Fitting a nanobody to a HEAT repeat protein

The target is a HEAT repeat domain-containing protein from a Cloacimonadota bacterium, possibly just one domain of it. Its site combines a helical surface, bearing aromatic, aliphatic and charged side chains, with a loop near the end of the chain.

Target sequence: MKKDIKEEFIHLSLRYIDGIKNGPLSRSNAACKKLRQICKVKCESDDKGHKFFSELIAHDEPAVRLWAATFLYLSDPIAATAEFQALEKLRVSHVSAFAFGSLLDIKNGNYKIIFD

Starting nanobody sequence: EVQLVESGGGLVQPGGSLRLSCVGSGRTVSKYSMGWYRQAPGQEPEFLARISSNGIIHYADSVKGRFTISRDLAKSTVYLQMDYLKPEDTAVYYCNAVRTSYPEQAWGQGTQVTVSS

Predicted complex (target, then binder):
């Protein structure tokens, strides 16, 4: 069966947030590990994942948009910042709190993505 | 893996004080931005305070002047000193670690704070 990397990203984003909300945290950590690998590959591509993350930032699920916005920042920091602001205003448990944290890091010049 | 354990919650009278602790595994507290959040029943989670990996501190307006975040890197611990507690401060308090290098968040199990006469 051919597996769409976009569908895998969506599934993993939901597993990540479910592990945080409902436990176990090991589920979230495992999902994060796989998401990091996908995001690394996309960020190292010719467009720094711009097309991939821009398409995912339009997804209905807030957790998917959070993950997509995080890495979209490398190629389109204005669009990523706007999405973090929208996520913060949604008041969705944990996702909105993380989006606020990302905005704080951006404001303070402390926003970094390092895969190593 | 990042593991966080909150402690220090309990029952306190209005006007009282509590100090919450959050012990992080390994080098979590030195490497990541650490934050405190709270959630009361039926309400959205609320950001309270954050200390970045390089030591920059930010407070929510609702707690500025009453709550103080600090850390002890040698003990891998983040603290939240809460003074002049009010009934509206009643909530489960969570610490979290945010990896600014990756969108990974790790959360503790929470510690209950109840402010009641």
């Amino acid at each position: 069966m051919k597996k769409d990397i976009k569908e895998e990203f969506i599934h993993l984003s939901l597993r990540y947030i479910d592990g945080i909300k409902n436990g176990p945290l090991s589920r979230s950590n495992a999902a994060c590990k796989k998401l990091r690998q996908i995001c690394k590959v996309k960020c190292e591509s010719d467009d720094k994942g711009h097309k991939f993350f821009s398409e995912l930032i339009a997804h209905d699920e807030p957790a998917v948009r959070l993950w997509a916005a995080t890495f979209l920042y490398l190629s389109d920091p204005i669009a990523a910042t706007a999405e973090f602001q929208a996520l913060e205003k949604l008041r969705v448990s944990h996702v909105s709190a993380f989006a606020f944290g990302s905005l704080l890091d951006i404001k303070n010049g402390n926003y970094k993505i390092i895969f190593d | 893996e990042v593991q966080l354990v909150e402690s220090g919650g309990g029952l306190v009278q209005p006007g009282g004080s509590l100090r919450l602790s959050c012990v992080g595994s390994g080098r979590t507290v030195s490497k990541y931005s650490m934050g405190w959040y709270r959630q009361a029943p039926g309400q959205e989670p609320e950001f309270l305070a954050r200390i970045s990996s390089n030591g920059i501190i930010h407070y929510a307006d609702s707690v500025k002047g009453r709550f103080t975040i600090s850390r002890d890197l040698a003990k891998s611990t983040v603290y939240l000193q809460m003074d002049y507690l009010k009934p509206e401060d009643t909530a489960v308090y969570y610490c979290n670690a945010v990896r600014t290098s990756y969108p990974e968040q790790a959360w503790g199990q929470g510690t209950q704070v109840t402010v009641s006469s």

Nothing here has been assayed: all structures and effects on binding are a model's predictions.

At the start, the nanobody's CDR3 loop sets Y102 against target R36 and I114, and P103 against target W67, T70 and F98, while its E104 forms a salt bridge with target R36. CDR2 reaches target L104 and N108, and the framework also meets the helices. Each candidate mutates the baseline, meaning the best nanobody so far, and is compared with it.

Candidate 1 carries S33K and Y102W, and their predicted effect on binding is essentially nil. In CDR1, lysine makes a salt bridge with target D105, where serine has no steady partner. In CDR3, tryptophan stays against target R36 but trades I114 for F71 and F115. These plausible contacts bring no net benefit, and the baseline stands.

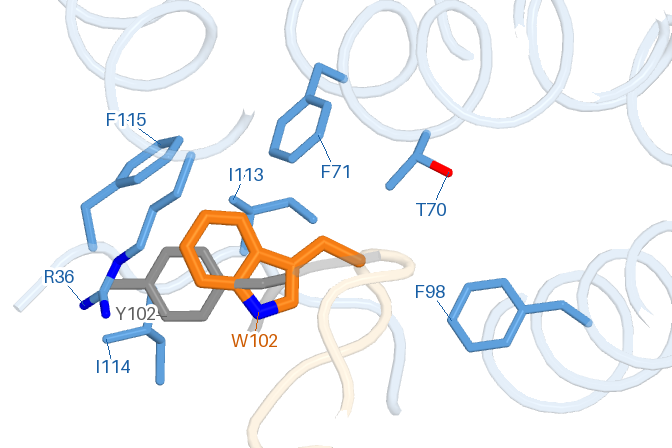
Y102W, with the old side chain gray, the new one orange, and target residues including R36, F71 and F115 blue. Here and below, any dashes link polar atoms that lie close in one sampled model; the text follows the consensus of the predictions, so the two can differ.

With N54V in CDR2 and S101R in CDR3, candidate 2's modelled engagement of the target wanes. In the baseline, the asparagine only grazes target N110, and the serine target K112, I113 and I114. The variant cannot be placed reliably, so crowding of that loop by arginine is only a possibility.

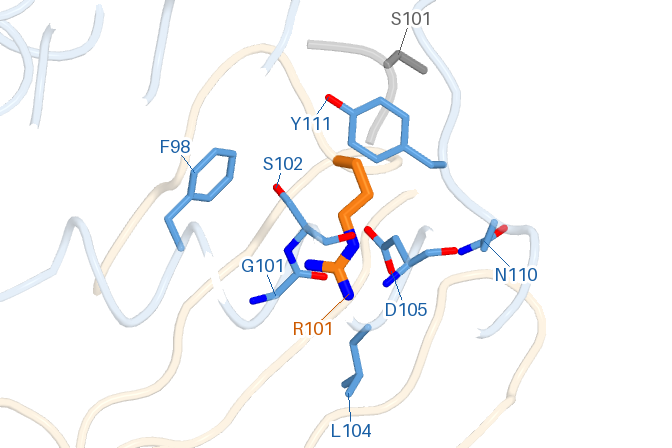
S101R, laid onto the earlier design's pose, with target D105, N110 and Y111.

Candidate 3, combining S101A, Y102I and P103F in CDR3, is predicted to enhance affinity greatly. Alanine settles against target Y111, K112 and I113, in the loop that serine only skims. Isoleucine lies along target I113, I114 and F115, and its backbone hydrogen-bonds to target R36. Phenylalanine keeps proline's contacts with target W67, T70 and F98 and extends to Y16, L66 and F71.

The nanobody's unchanged T100 also gains contact with target F98 and S102 and a hydrogen bond to D105. Better filling of a largely hydrophobic surface probably explains the gain, though this candidate cannot apportion the credit. All three mutations enter the baseline.

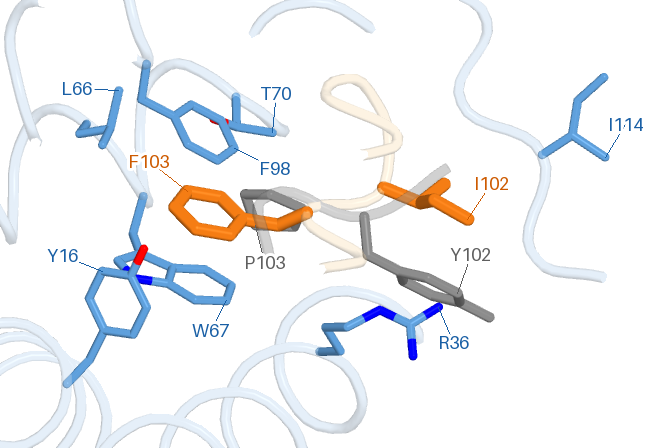
P103F and Y102I with target Y16, R36, W67, F98 and I114.

Candidate 4 sets V29F and T100S against this baseline, and the predicted advantage goes heavily to the baseline. Neither residue at CDR1 position 29 contacts the target steadily. Serine, lacking threonine's methyl group, leaves target F98, S102 and D105 and hydrogen-bonds to the backbone of target K112 and I114. The pose shifts, and nanobody V98 loses target F98, suggesting that threonine helps seat CDR3.

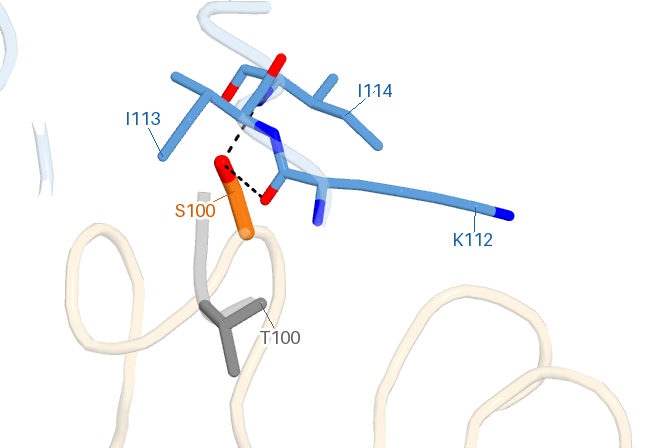
T100S, with the old binder laid onto the new pose, beside target K112, I113 and I114.

What S53W and F103P do in candidate 5 is sharply reduce predicted binding. The CDR2 tryptophan makes fuller contact with target N110. Proline gains a backbone hydrogen bond to target Y16 but loses F71, and nanobody T100 loses its hold on target F98, S102 and D105. The phenyl ring may therefore support nearby CDR3 contacts as well as its own.

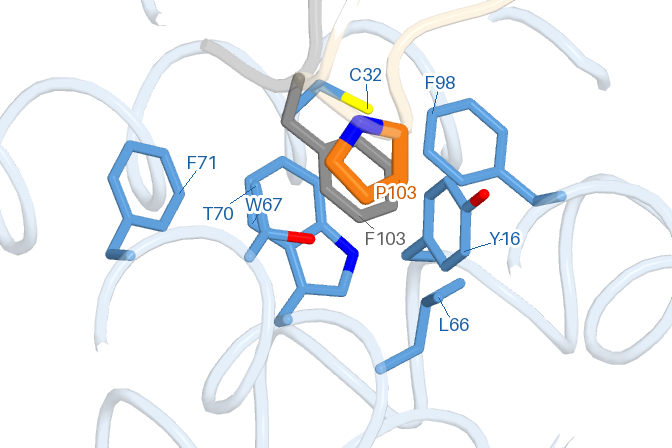
F103P with target Y16, W67, F71 and F98.

With I56D and A101S, candidate 6's computed engagement falls steeply. The CDR2 aspartate retains little of isoleucine's contact with target N108. Serine forms a backbone-to-backbone hydrogen bond with target K112 in place of alanine's packing, while neighboring I102 loses target I113 and its bond to R36. The new hydrogen bond appears to be poor compensation.

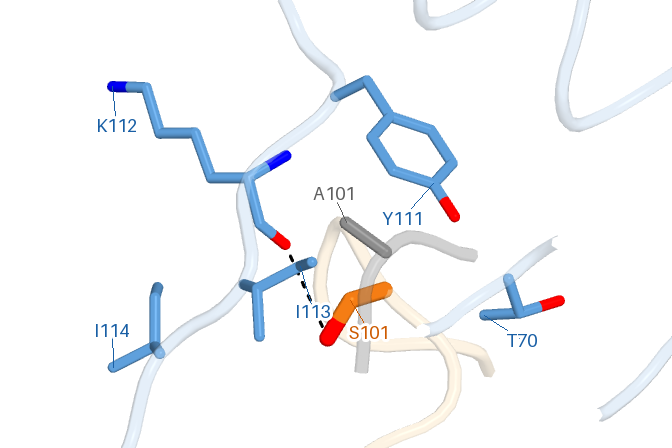
A101S with target Y111, K112 and I113.

Candidate 7, with S53D and A101G, is predicted to reduce affinity greatly. Aspartate gains a hydrogen bond to target N110 and a salt bridge with K112, but glycine only brushes the target loop. Nanobody T100 loses target S102, and nanobody I102 its bond to target R36. Removing alanine's methyl group may both leave a gap and loosen CDR3.

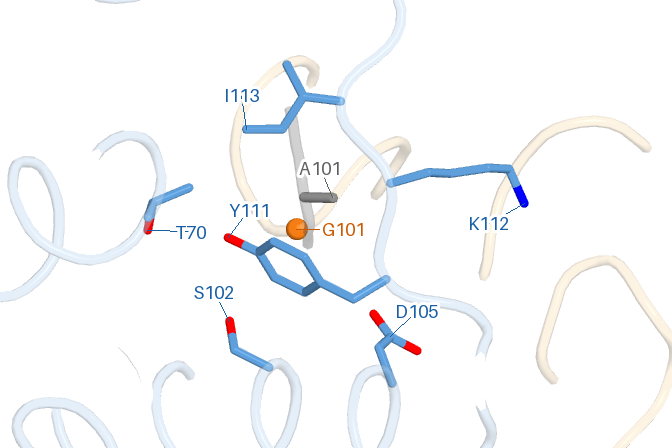
A101G with target D105, Y111, K112 and I113.

Candidate 8 pits H58T, A101S and I102R against the baseline, which keeps a large predicted advantage. The mutations replace a CDR2 histidine resting on target F100 and both nonpolar side chains along the target loop. No dependable pose emerges, but arginine seems a poor partner for target I113, I114 and F115.

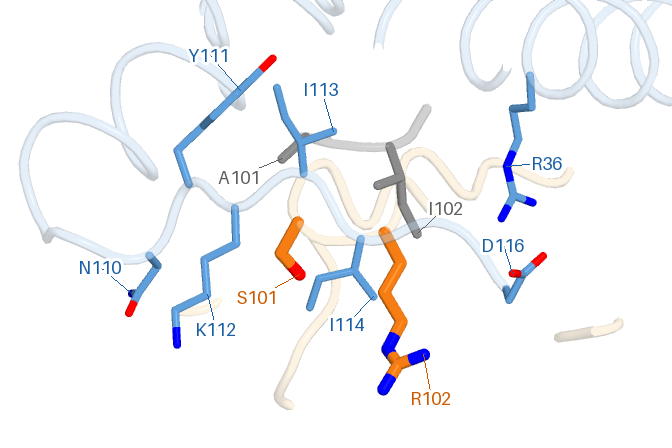
I102R and A101S with target R36, K112, I113 and I114.

In candidate 9, the expected effect of R50M, N54H and F103D is much weaker binding. Methionine cannot reproduce arginine's hydrogen bond to the backbone of target A97, while nanobody position 54 is peripheral. Aspartate would bring a charge among the target's aromatic rings, which is usually costly, although the variant's placement is uncertain.

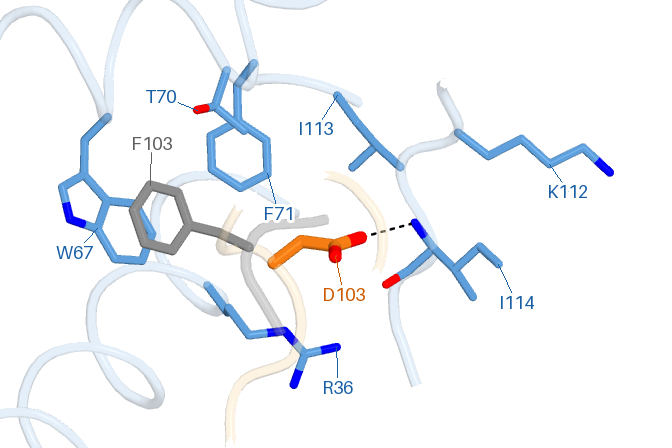
F103D with target R36, W67, T70 and F71.

With I102Y and F103L, candidate 10's modelled engagement drops sharply, and its pose is unresolved. Tyrosine restores the starting residue beside target I114, and leucine offers less surface than phenylalanine to target W67, F71 and F98. Shape may matter here as well as hydrophobicity.

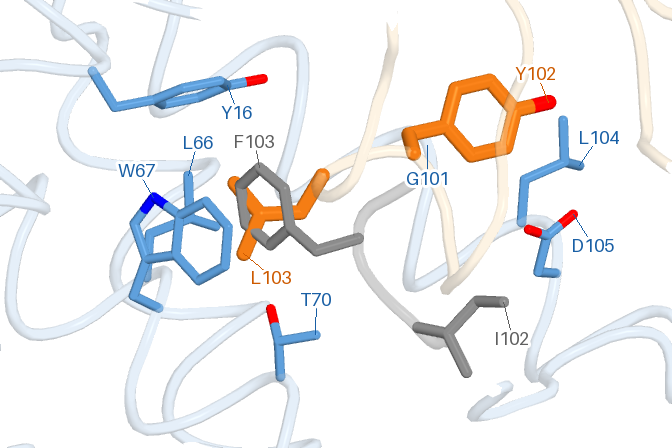
F103L and I102Y with target Y16, L66, W67 and T70.

Candidate 11, carrying N54L, V98M and A101K, is predicted to lose a great deal of affinity. Besides altering the CDR2 fringe, it puts longer side chains where valine meets target F98 and alanine meets the target loop. Crowding is plausible, but there is no trustworthy pose to confirm it.

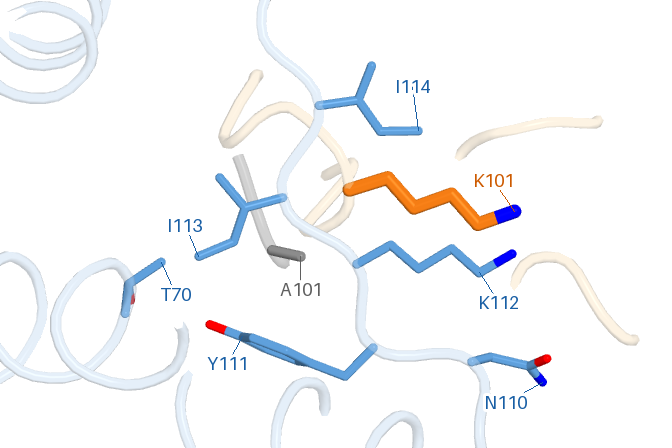
A101K with target Y111, K112 and I113.

Between candidate 12, with H58L and E104W, and the baseline, the prediction strongly favors the baseline. There, the histidine rests on target F100 and the CDR3 glutamate hardly reaches target R36. The variant has no reliable placement, and these modest contacts do not explain so large a loss.

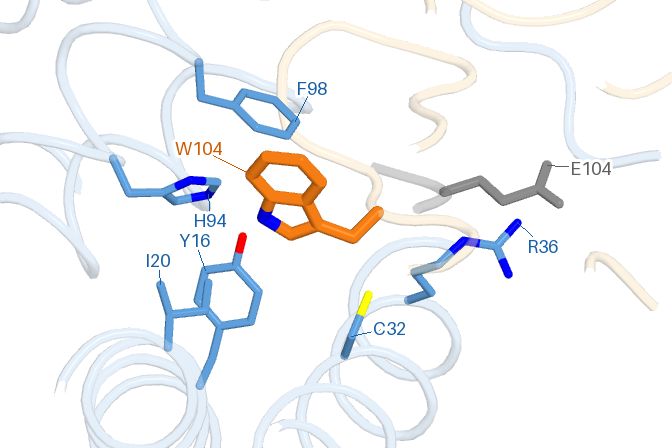
E104W, laid onto the earlier design's pose, with target Y16, C32 and R36.

What F103G, E104V and Q105R do in candidate 13 is greatly weaken predicted binding. Glycine removes the ring that spans the target's aromatic patch, valine removes a charge near target R36, and arginine replaces a glutamine hydrogen-bonded to target Y16. Any of these could contribute, and the pose is uncertain.

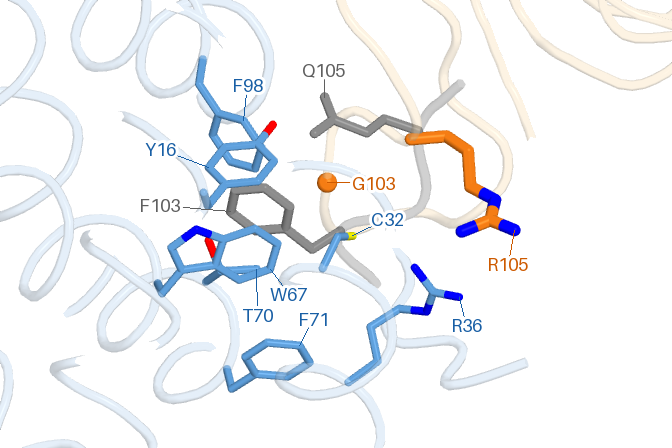
F103G and Q105R with target Y16, W67, F71 and F98.

With R50Y, V98D and F103Y, candidate 14's computed engagement declines steeply, leaving no credible pose. The arginine bonded to target A97 is gone, and a charge replaces the valine beside target F98. Even the added hydroxyl at nanobody position 103 might be hard to bury, though its effect is not isolated.

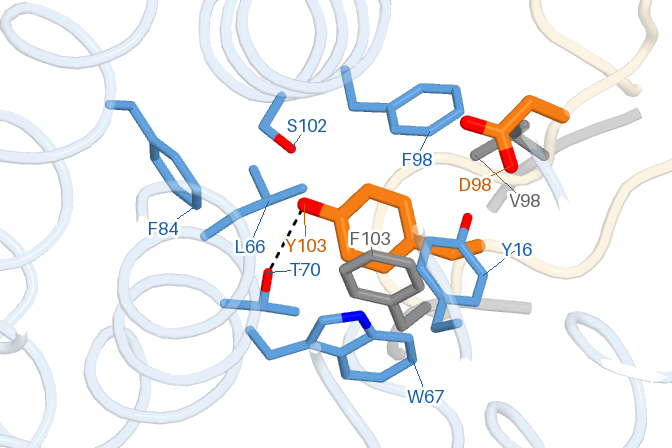
F103Y and V98D with target Y16, L66, W67 and F98.

Candidate 15, with I56Y, H58W and T100E, is predicted to have far lower affinity. Larger rings replace the CDR2 residues touching target N108 and F100, and glutamate replaces the threonine bonded to target D105. Bulk and charge repulsion are reasonable suspects, but the model cannot position this variant with confidence.

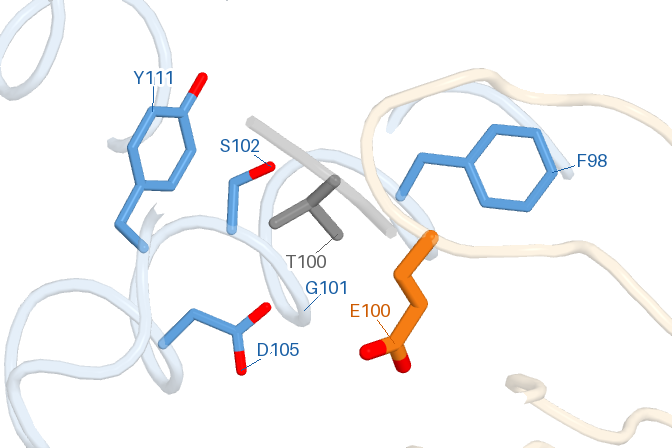
T100E with target F98, S102 and D105.

Candidate 16 sets S33D and Q105E against the baseline, and the predicted advantage goes to the variant. The CDR3 glutamate keeps glutamine's packing and hydrogen bond with target Y16 and adds a hydrogen bond to target H94, which framework Y37 now also touches. This may outweigh the aspartate's approach to like-charged target D105 and the loss of nanobody I102's bond to target R36. Neither mutation is tested alone, and both enter the baseline.

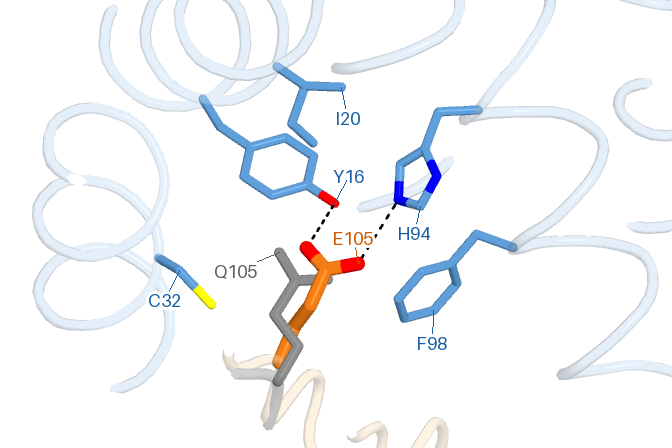
Q105E with target Y16, H94 and F98.

In candidate 17, the predicted effect of A101S and F103G is a large loss of binding. Serine keeps target K112 but gives up Y111 and I113, while glycine only skirts target C32, R36 and F71. Nanobody R50 also loses its bond to target A97. Lost nonpolar packing is the likely cause.

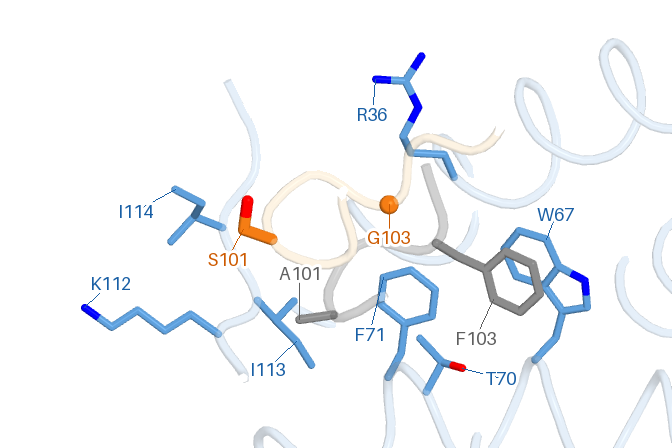
F103G and A101S with target W67, F71, K112 and I113.

The best design overall is candidate 16, which carries S33D, S101A, Y102I, P103F and Q105E. It is predicted to bind far better than the starting nanobody, with a confidently modelled interface.

Final sequence: EVQLVESGGGLVQPGGSLRLSCVGSGRTVSKYDMGWYRQAPGQEPEFLARISSNGIIHYADSVKGRFTISRDLAKSTVYLQMDYLKPEDTAVYYCNAVRTAIFEEAWGQGTQVTVSS

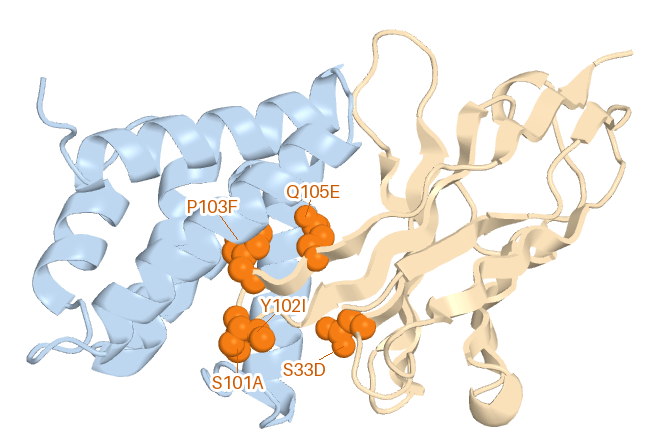
The whole final complex, with the target pale blue, the nanobody pale orange, and side chains that differ from the start as orange spheres.

The predictions favor a closely fitted CDR3 that joins the target's helices to its loop. That means a phenylalanine at nanobody position 103 against target Y16, L66, W67, T70, F71 and F98, a branched aliphatic residue at 102 along target I113 to F115, and a small nonpolar alanine at 101 against target Y111 to I113. Alongside them, nanobody V98 and T100 cover target F98, with the threonine also bonding to target D105.

Around this core, the favored design offers glutamate at 105 as a hydrogen-bond acceptor for target Y16 and H94, together with aspartate at 33, whose contacts show no evident benefit. It retains R50 and H58 in CDR2, and framework Y37, F47 and W107, against the helices.

The predictions disfavor combinations that remove or alter the ring at nanobody position 103, put glycine, serine or a long basic residue at 101, or introduce charge at 98 or 100 to 103. New salt bridges at the edge do not rescue candidates that give up this central packing.